Q: The target is a DUF5640 domain-containing protein from Planococcaceae: MKWMRVLPIVLLTFLLAACGDSQLNLEGEWDANGSDGVAGSFDFKNNDLLTMDFGAMKFSYEWEVKGNQLHIVDKKDGEVKRDYFYEIEQHDKENITLYELDEDGKRVEGATIKLSK

The starting nanobody binder, numbered sequentially along its chain: QVQLVESGGGLVQAGASLRLSCAASGSIGNSPFGIFGWYRQAPGKQRELVAAIIVRDENTNYADSVKGRFTISRDRAKNMVYLQMNSLKPEDTAVYYCNFRALFTEDSSDSWGQGTQVTVSS

A model of the two together, with the target as the first chain:
Amino acid sequence: MKWMRVLPIVLLTFLLAACGDSQLNLEGEWDANGSDGVAGSFDFKNNDLLTMDFGAMKFSYEWEVKGNQLHIVDKKDGEVKRDYFYEIEQHDKENITLYELDEDGKRVEGATIKLSK
Amino acid sequence: QVQLVESGGGLVQAGASLRLSCAASGSIGNSPFGIFGWYRQAPGKQRELVAAIIVRDENTNYADSVKGRFTISRDRAKNMVYLQMNSLKPEDTAVYYCNFRALFTEDSSDSWGQGTQVTVSS
């Protein structure tokens, strides 16, 4: 009498954690919130243009997301004049916090921007 | 809180130049987006943007009506903000106000000076 040995099926579970989260898509217009409410708006355009609107005043930057970091760049005549790095913390699809990073990649105390839709 | 005092206004002829100064005292804080601005208000009109400069990167914005004629600048060592006004026109007649906004800090603020009169006669 042959005993049939049932081989355990090793289920190779790959974590599909990248779906949704790998698309940290900032595109569109966000309210930029300060301690006293809405301070302005950030409009992240798909052509790498970021417009920051603080009432009657608008400022333009280039932007790029790599992983969980936002890179904001001020260029003049193709030369980088200044750039900023932020760590992105996504609370949900409509609420994020940006933490400014120093040269060592550490969060700068008190330098946060809260974006909401 | 930032205190702001404007100076350099006066009565001039059309085509002249003036340089407005804004002395800032107190703490501007560590806001990543501290903004100095010049606004103006003509009689019977709403206060309007003239020029703005971001403290940290010196990125600027100008109202269309002043582009190419007015320049905003800073002297960080003296804590001064300037508005160089060239080719002045009668429609530039207004009270000019210095403003500072400290955004995205626990100590968010919006500070205004008392204003300086600029009058441009034809």

A: Nothing here is a binding measurement; the structures and outcomes are all computed predictions.

Q: Is binding better after Ile54→Tyr/Arg101→Leu in the binder, or not?

A: Not. It's predicted to be far worse. In the parent sequence, Ile54 in CDR2 rests against target Phe59, and Arg101 in CDR3 hydrogen-bonds to the backbone of target Phe54. Tyrosine may be too bulky, and leucine cannot make that bond, but the mutant has no reliable pose to inspect.

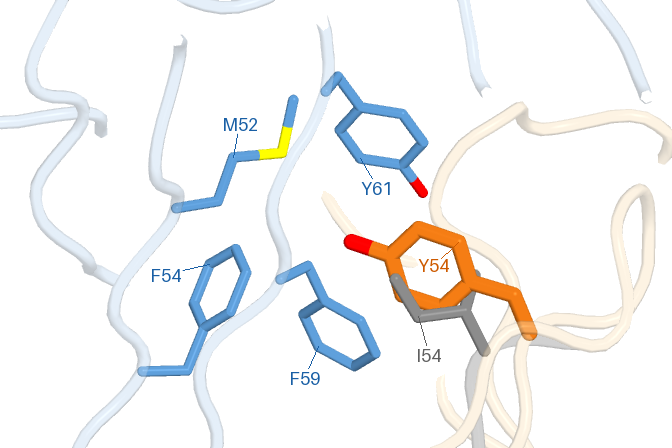
Ile54→Tyr near target Phe54, Phe59 and Tyr61, with the old side chain gray, the new one orange and target residues blue. The close-ups each come from a single predicted structure, whose polar contacts are dashed; only those that persist from model to model count as bonds in the text.

Q: Should Asp57→Asn/Arg101→Asp go into the affinity-maturation round?

A: No; it seems to undermine predicted binding badly. The binder's Asp57, in CDR2, hydrogen-bonds to target Tyr61 and Tyr84 and lies against target Arg82. Asparagine removes its charge, while position 101 reverses charge. With no convincing complex, neither mutation can be singled out.

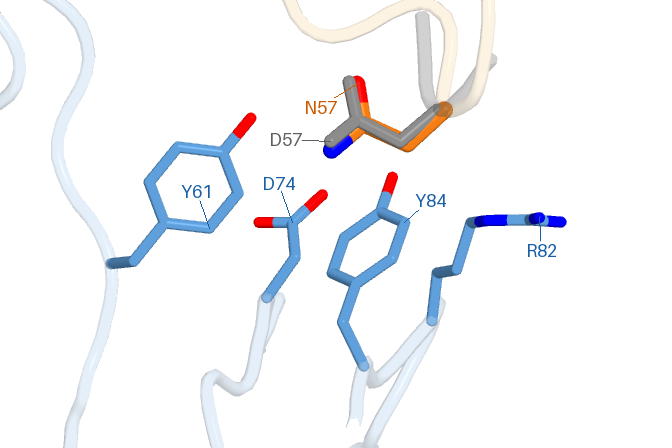
Asp57→Asn overlaid on the parent's pose, near target Tyr61, Asp74, Arg82 and Tyr84.

Q: Quick sanity check on Ala52→Leu/Ile54→Val: gain, loss, or wash?

A: A large predicted loss. These CDR2 residues pack against target Met57 and Phe59, respectively. Both stay hydrophobic, so size may be the problem, though the mutant's placement is too uncertain to tell.

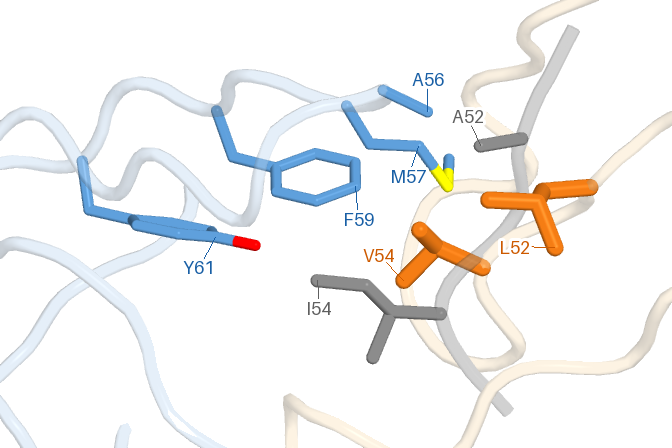
Ala52→Leu/Ile54→Val near target Ala56, Met57 and Phe59.

Q: Label the Ile54→Glu/Thr60→Pro mutant as gain, loss, or neutral for binding.

A: Loss, predicted to be large, with no dependable pose. Glutamate puts a charge where isoleucine meets target Phe59. The binder's Thr60 only grazes that ring, but proline could distort CDR2.

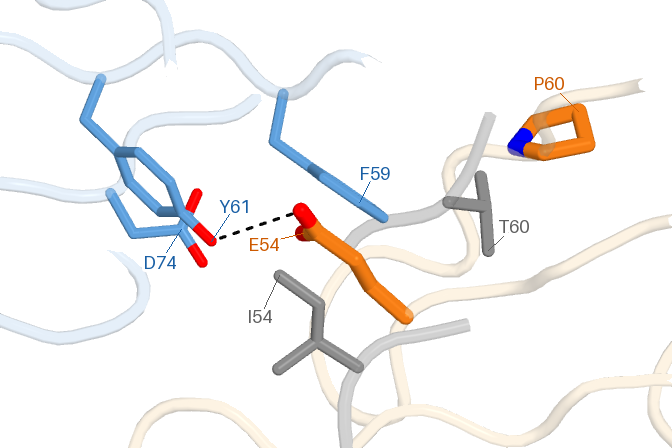
Ile54→Glu/Thr60→Pro near target Phe59, Tyr61 and Asp74.

Q: Is Ile54→Val/Ser108→Pro likely to make the binder stickier?

A: Yes, predicted stickier, and this becomes the parent sequence. Val54 keeps the packing on target Phe59, which binder Ala52 now joins. In CDR3, Pro108 gives up serine's hydrogen bond to target Ser35, and binder Phe33 leaves target Ile113. The contacts don't clearly explain the gain, but valine's acceptance here suggests Leu52 was the earlier problem.

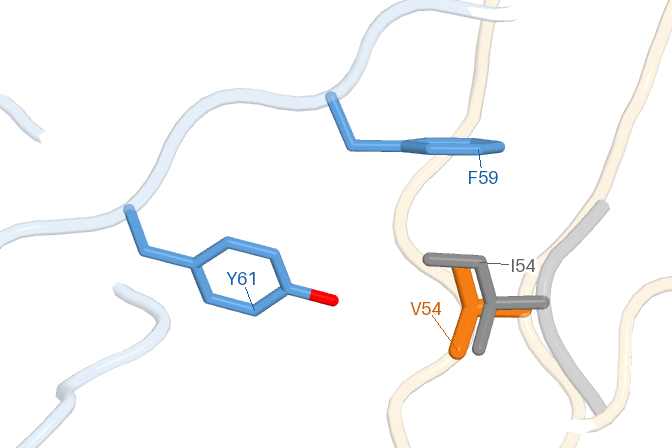
Ile54→Val beside target Phe59 and Tyr61.

Q: Would Arg56→His/Asn61→Gly/Arg101→Gln strengthen the binder's grip?

A: No, the predicted grip is much weaker. In the parent's CDR2, Arg56 forms a salt bridge with target Glu100, while Asn61 hydrogen-bonds to the backbone of target Lys58 and packs on target Phe59. The binder's Arg101 now lies against target Met57. Glycine removes a contacting side chain altogether, but no clear pose emerges to apportion blame.

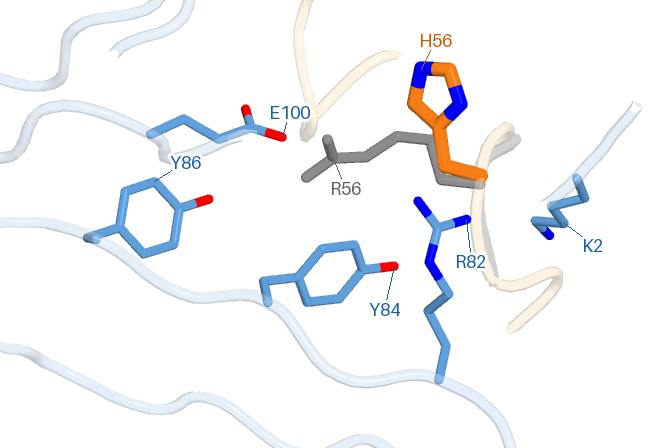
Arg56→His overlaid on the parent's pose, near target Arg82, Tyr84 and Glu100.

Q: Is binding better after Leu103→Val/Phe104→Glu, or not?

A: Not. It's modelled as far worse, without a settled pose. In CDR3, Leu103 touches target Phe54, and Phe104 fills a largely hydrophobic patch including target Ala32, Ala39, Phe42, Phe54 and Ile113. Burying glutamate there would probably be costly, and valine shortens the neighboring side chain.

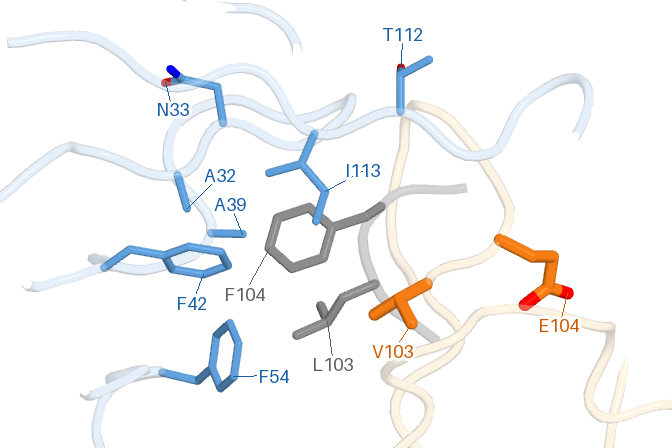
Leu103→Val/Phe104→Glu overlaid on the parent's pose, near target Ala39, Phe42, Phe54 and Ile113.

Q: Should Pro32→Val/Ile35→Pro/Arg101→Leu go into the maturation round?

A: No; predicted binding suffers heavily. In CDR1, Pro32 touches target Ala111, and Ile35 packs against target Phe54, Met57 and Phe59. Proline at 35 could disrupt both that packing and the binder's backbone. Arg101 is also replaced again, and no trustworthy complex separates these effects.

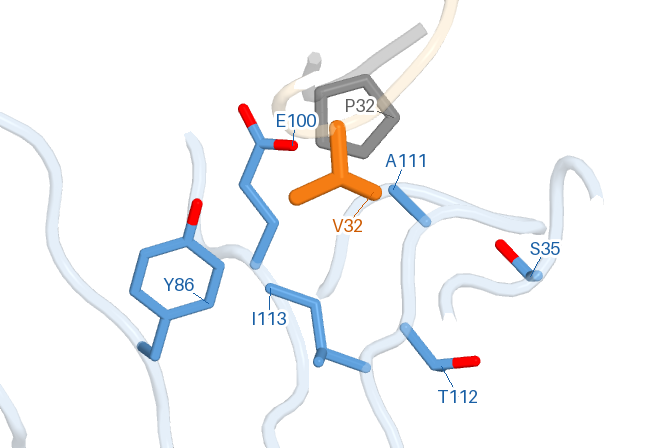
Pro32→Val near target Ala111, Thr112 and Ile113.

Q: Quick check on Arg56→Asp/Thr105→Asp: gain, loss, or wash?

A: A predicted gain, and the new parent sequence. Asp56 keeps the backbone hydrogen bond to target Arg82 but loses arginine's salt bridge to target Glu100 and packing on target Tyr84. It also removes a positive charge near Arg82, which may compensate. In CDR3, Asp105 makes a backbone hydrogen bond to target Ser35, which threonine only brushed, and binder Pro32 extends its packing to target Thr112 and Ile113. Either mutation could be responsible.

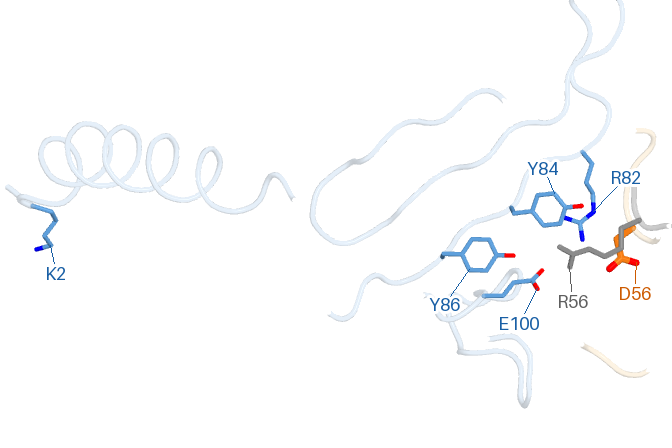
Arg56→Asp near target Arg82, Tyr84 and Glu100.

Q: Label Asp57→Asn/Asn59→Gln as gain, loss, or neutral.

A: Loss, and a large one in the prediction. Asn57 hydrogen-bonds to target Asp74 instead of target Tyr61 and Tyr84. Next along CDR2, Gln59 keeps asparagine's bond to the backbone of target Ser60 but stops packing on Tyr61. The binder shifts, pulling its Pro32 off target Ala111, Thr112 and Ile113. The tyrosine bonds may matter more than avoiding like charges between Asp57 and Asp74.

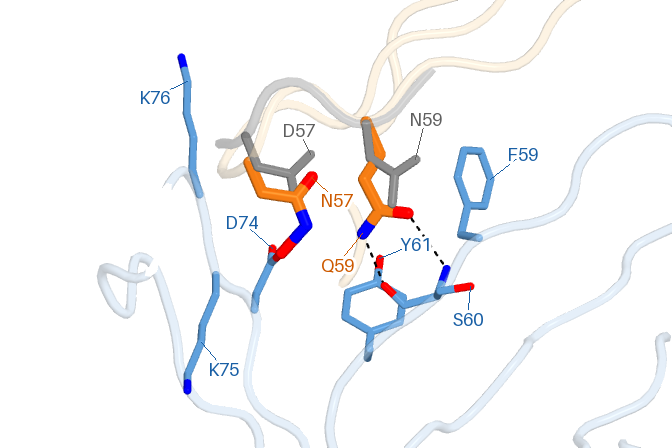
Asp57→Asn/Asn59→Gln near target Phe59, Ser60, Tyr61 and Asp74, with the old binder overlaid on the new pose.

Q: Is Asn59→Phe/Asp105→Asn likely to make the binder stickier?

A: No, it's predicted to be far less sticky, and its position is unresolved. A phenylalanine side chain cannot hydrogen-bond to the backbone of target Ser60 and may crowd target Phe59 and Tyr61. Asparagine at 105 could in principle keep the backbone bond to target Ser35, making position 59 the likelier suspect.

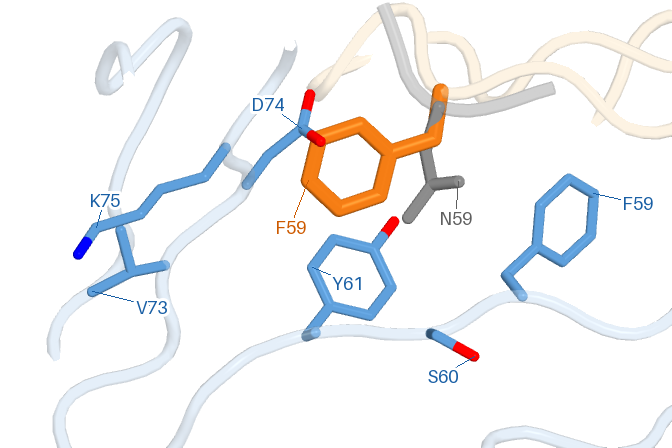
Asn59→Phe overlaid on the parent's pose, near target Phe59, Ser60 and Tyr61.

Q: Would Ser31→Arg/Asp57→Met strengthen the grip?

A: No, it greatly weakens the modelled grip. In CDR1, Arg31 merely skims target Gly110 and Ala111, adding little over serine. Met57 packs against target Tyr61 and Tyr84 without aspartate's hydrogen bonds, and the binder shifts, again dislodging its Pro32. Packing alone seems a poor substitute at 57.

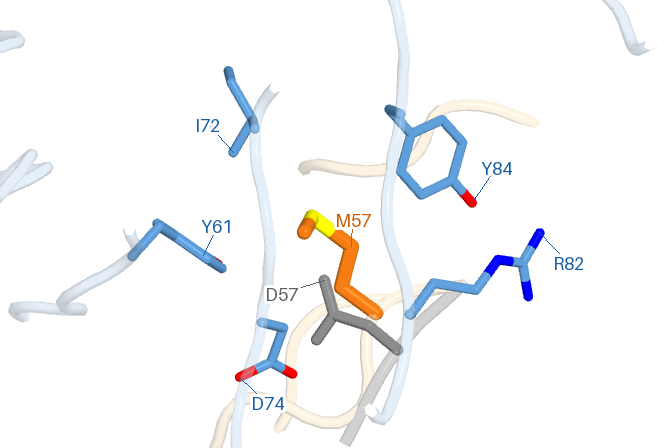
Asp57→Met near target Tyr61, Asp74, Arg82 and Tyr84.

Q: Is binding better after Pro32→Phe/Phe104→Leu, or not?

A: Not. The prediction is much worse. The binder's Phe32 lies against target Tyr84 and Tyr86 instead of Ala111, Thr112 and Ile113, while binder Phe33 loses Tyr86. Leu104 keeps target Phe42, Phe54 and Ile113 but misses target Ala32 and Asn33. CDR2 also loses backbone bonds to target Arg82 and Asp74. Position 32 may be overfilled and 104 underfilled.

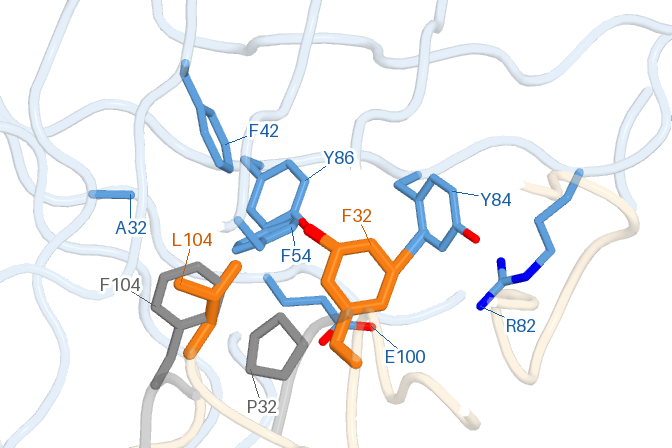
Pro32→Phe/Phe104→Leu near target Phe42, Phe54, Tyr84 and Tyr86.

Q: Should Asp57→Gly/Glu58→Arg go into the maturation round?

A: No; it's expected to undermine binding severely. Gly57 makes no lasting contact, forfeiting the tyrosine bonds. The parent's Glu58 makes a backbone bond to target Asp74 and lies against target Lys81, whereas arginine brings a positive charge near Lys81 and Arg82. Repulsion plausibly contributes to the shifted pose.

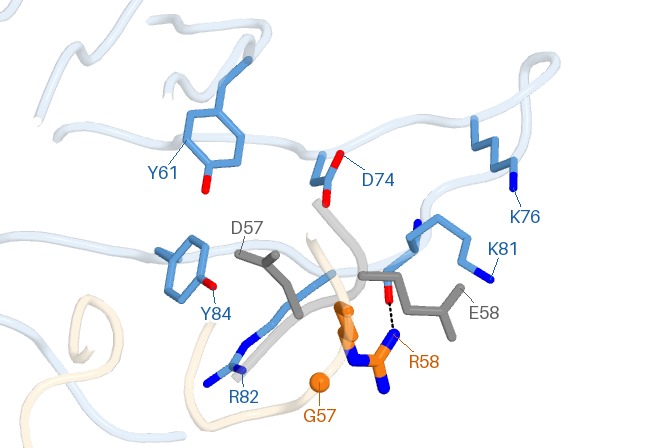
Asp57→Gly/Glu58→Arg near target Tyr61, Lys81, Arg82 and Tyr84.

Q: Sanity check on Asn59→Lys/Asp107→Tyr: gain, loss, or wash?

A: A large computed loss. Lys59 keeps the bond to target Ser60 and adds a salt bridge to target Asp74, but loses packing on target Tyr61. Meanwhile, binder Asp57 and Glu58 lose their packing and backbone bond to Asp74, so the bridge may displace more useful contacts. In CDR3, Tyr107 finds no steady partner where aspartate grazed target Ser35.

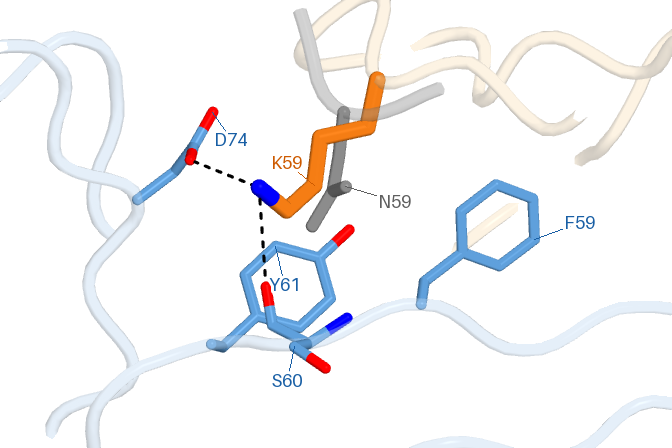
Asn59→Lys near target Phe59, Ser60, Tyr61 and Asp74.

Q: Label Asp57→Gly/Leu103→Asn as gain, loss, or neutral.

A: Loss, modelled as large. Gly57 again lacks the tyrosine bonds, and polar Asn103 gives up leucine's packing on target Ala39 and Phe54. The binder shifts, and a new salt bridge between its Asp56 and target Arg82 apparently cannot compensate.

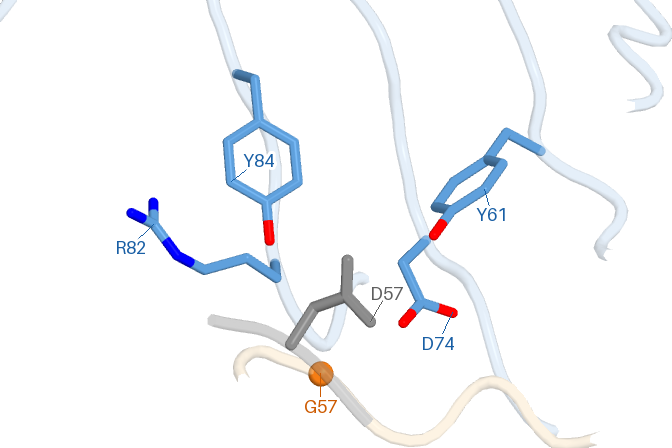
Asp57→Gly near target Tyr61, Asp74, Arg82 and Tyr84.

Q: Is Val54→Ile/Arg101→Leu/Phe104→Leu likely to make the binder stickier?

A: No, far less sticky by prediction, with no credible pose. Ile54 restores the starting residue beside target Phe59, and Leu104 removes the ring from the hydrophobic patch. The binder's Arg101 now scarcely reaches target Met57, yet every mutant replacing it lacks a reliable pose. It may support CDR3's shape, though it never changes alone.

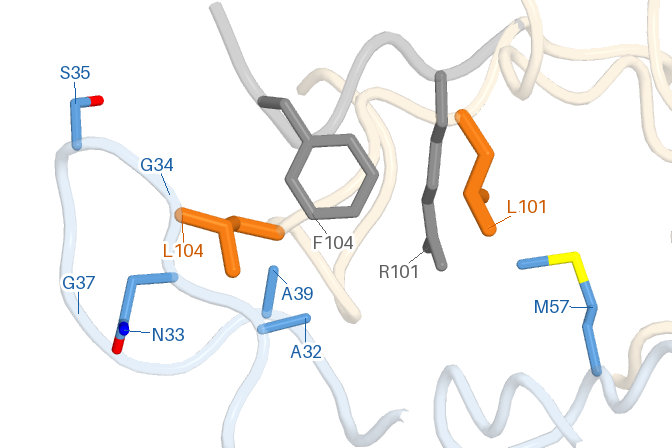
Arg101→Leu/Phe104→Leu overlaid on the parent's pose, near target Ala32, Asn33, Ala39 and Met57.

Q: Would Asn30→Val/Pro32→Ala/Leu103→Phe strengthen the grip?

A: Yes, it strengthens predicted binding and is carried forward. In CDR1, Val30 packs on target Val108, where asparagine only brushed the adjoining loop. Ala32 trades proline's contacts for packing on target Tyr84 and a backbone hydrogen bond to target Glu100, which proline's backbone nitrogen could not donate. Phe103 keeps target Ala39 and Phe54 and adds Met57, while binder Phe104 regains target Ala39. Better hydrophobic coverage plausibly helps, though the credit can't be divided.

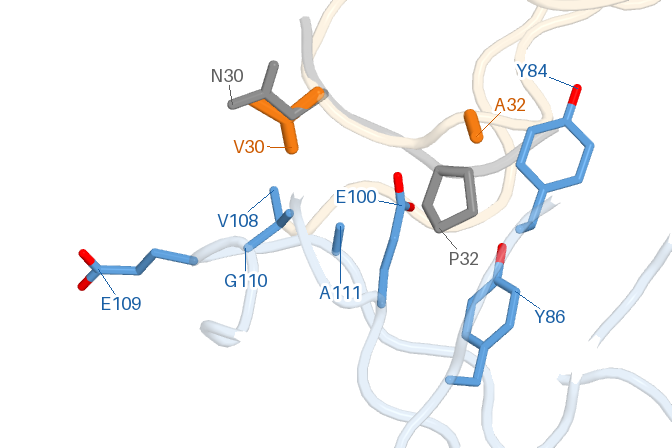
Asn30→Val/Pro32→Ala near target Tyr84, Glu100, Val108 and Ala111.

Q: Which design comes out best overall?

A: That last mutant, which has a confidently modelled interface and is predicted to bind far better than the start. It carries Asn30→Val/Pro32→Ala/Ile54→Val/Arg56→Asp/Leu103→Phe/Thr105→Asp/Ser108→Pro.

Its sequence is: QVQLVESGGGLVQAGASLRLSCAASGSIGVSAFGIFGWYRQAPGKQRELVAAIVVDDENTNYADSVKGRFTISRDRAKNMVYLQMNSLKPEDTAVYYCNFRAFFDEDPSDSWGQGTQVTVSS

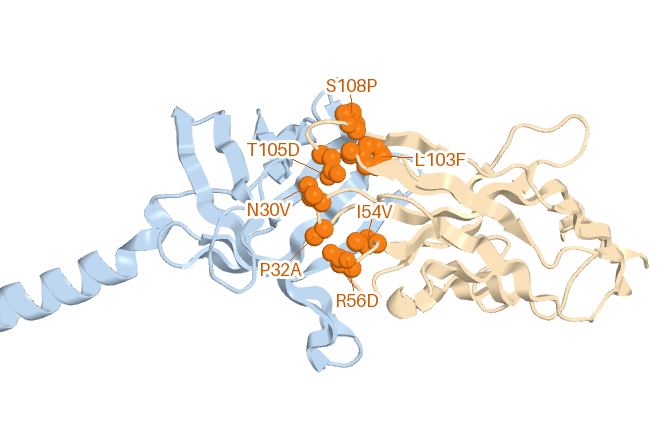
The whole final complex, with the target pale blue, the binder pale orange and side chains that differ from the start as orange spheres.

Q: What does this target want from a binder?

A: The predictions favor hydrophobic side chains across the target's strands. Binder Phe33 sits among target Met52, Tyr61, Ile72, Tyr84, Tyr86 and Ile113. Binder Ile35, Leu49, Ala52 and Val54 together cover the stretch from target Phe54 to Phe59, and aromatic rings at binder 103 and 104 cover target Ala39, Phe42 and Phe54. Small side chains suit binder 32, 52 and 54.

Alongside that packing, they favor a polar CDR2: binder Asp57 bonding to target Tyr61 and Tyr84, Asn59 and Asn61 bonding to the target's backbone, and acidic residues at 56 and 58 near target Arg82 and Lys81.

They disfavor replacing binder Asp57, Asn59, Arg101 or Phe104, putting charge into the hydrophobic contacts, or placing a positive residue at 58. Because every mutant combines mutations, these preferences remain inferences.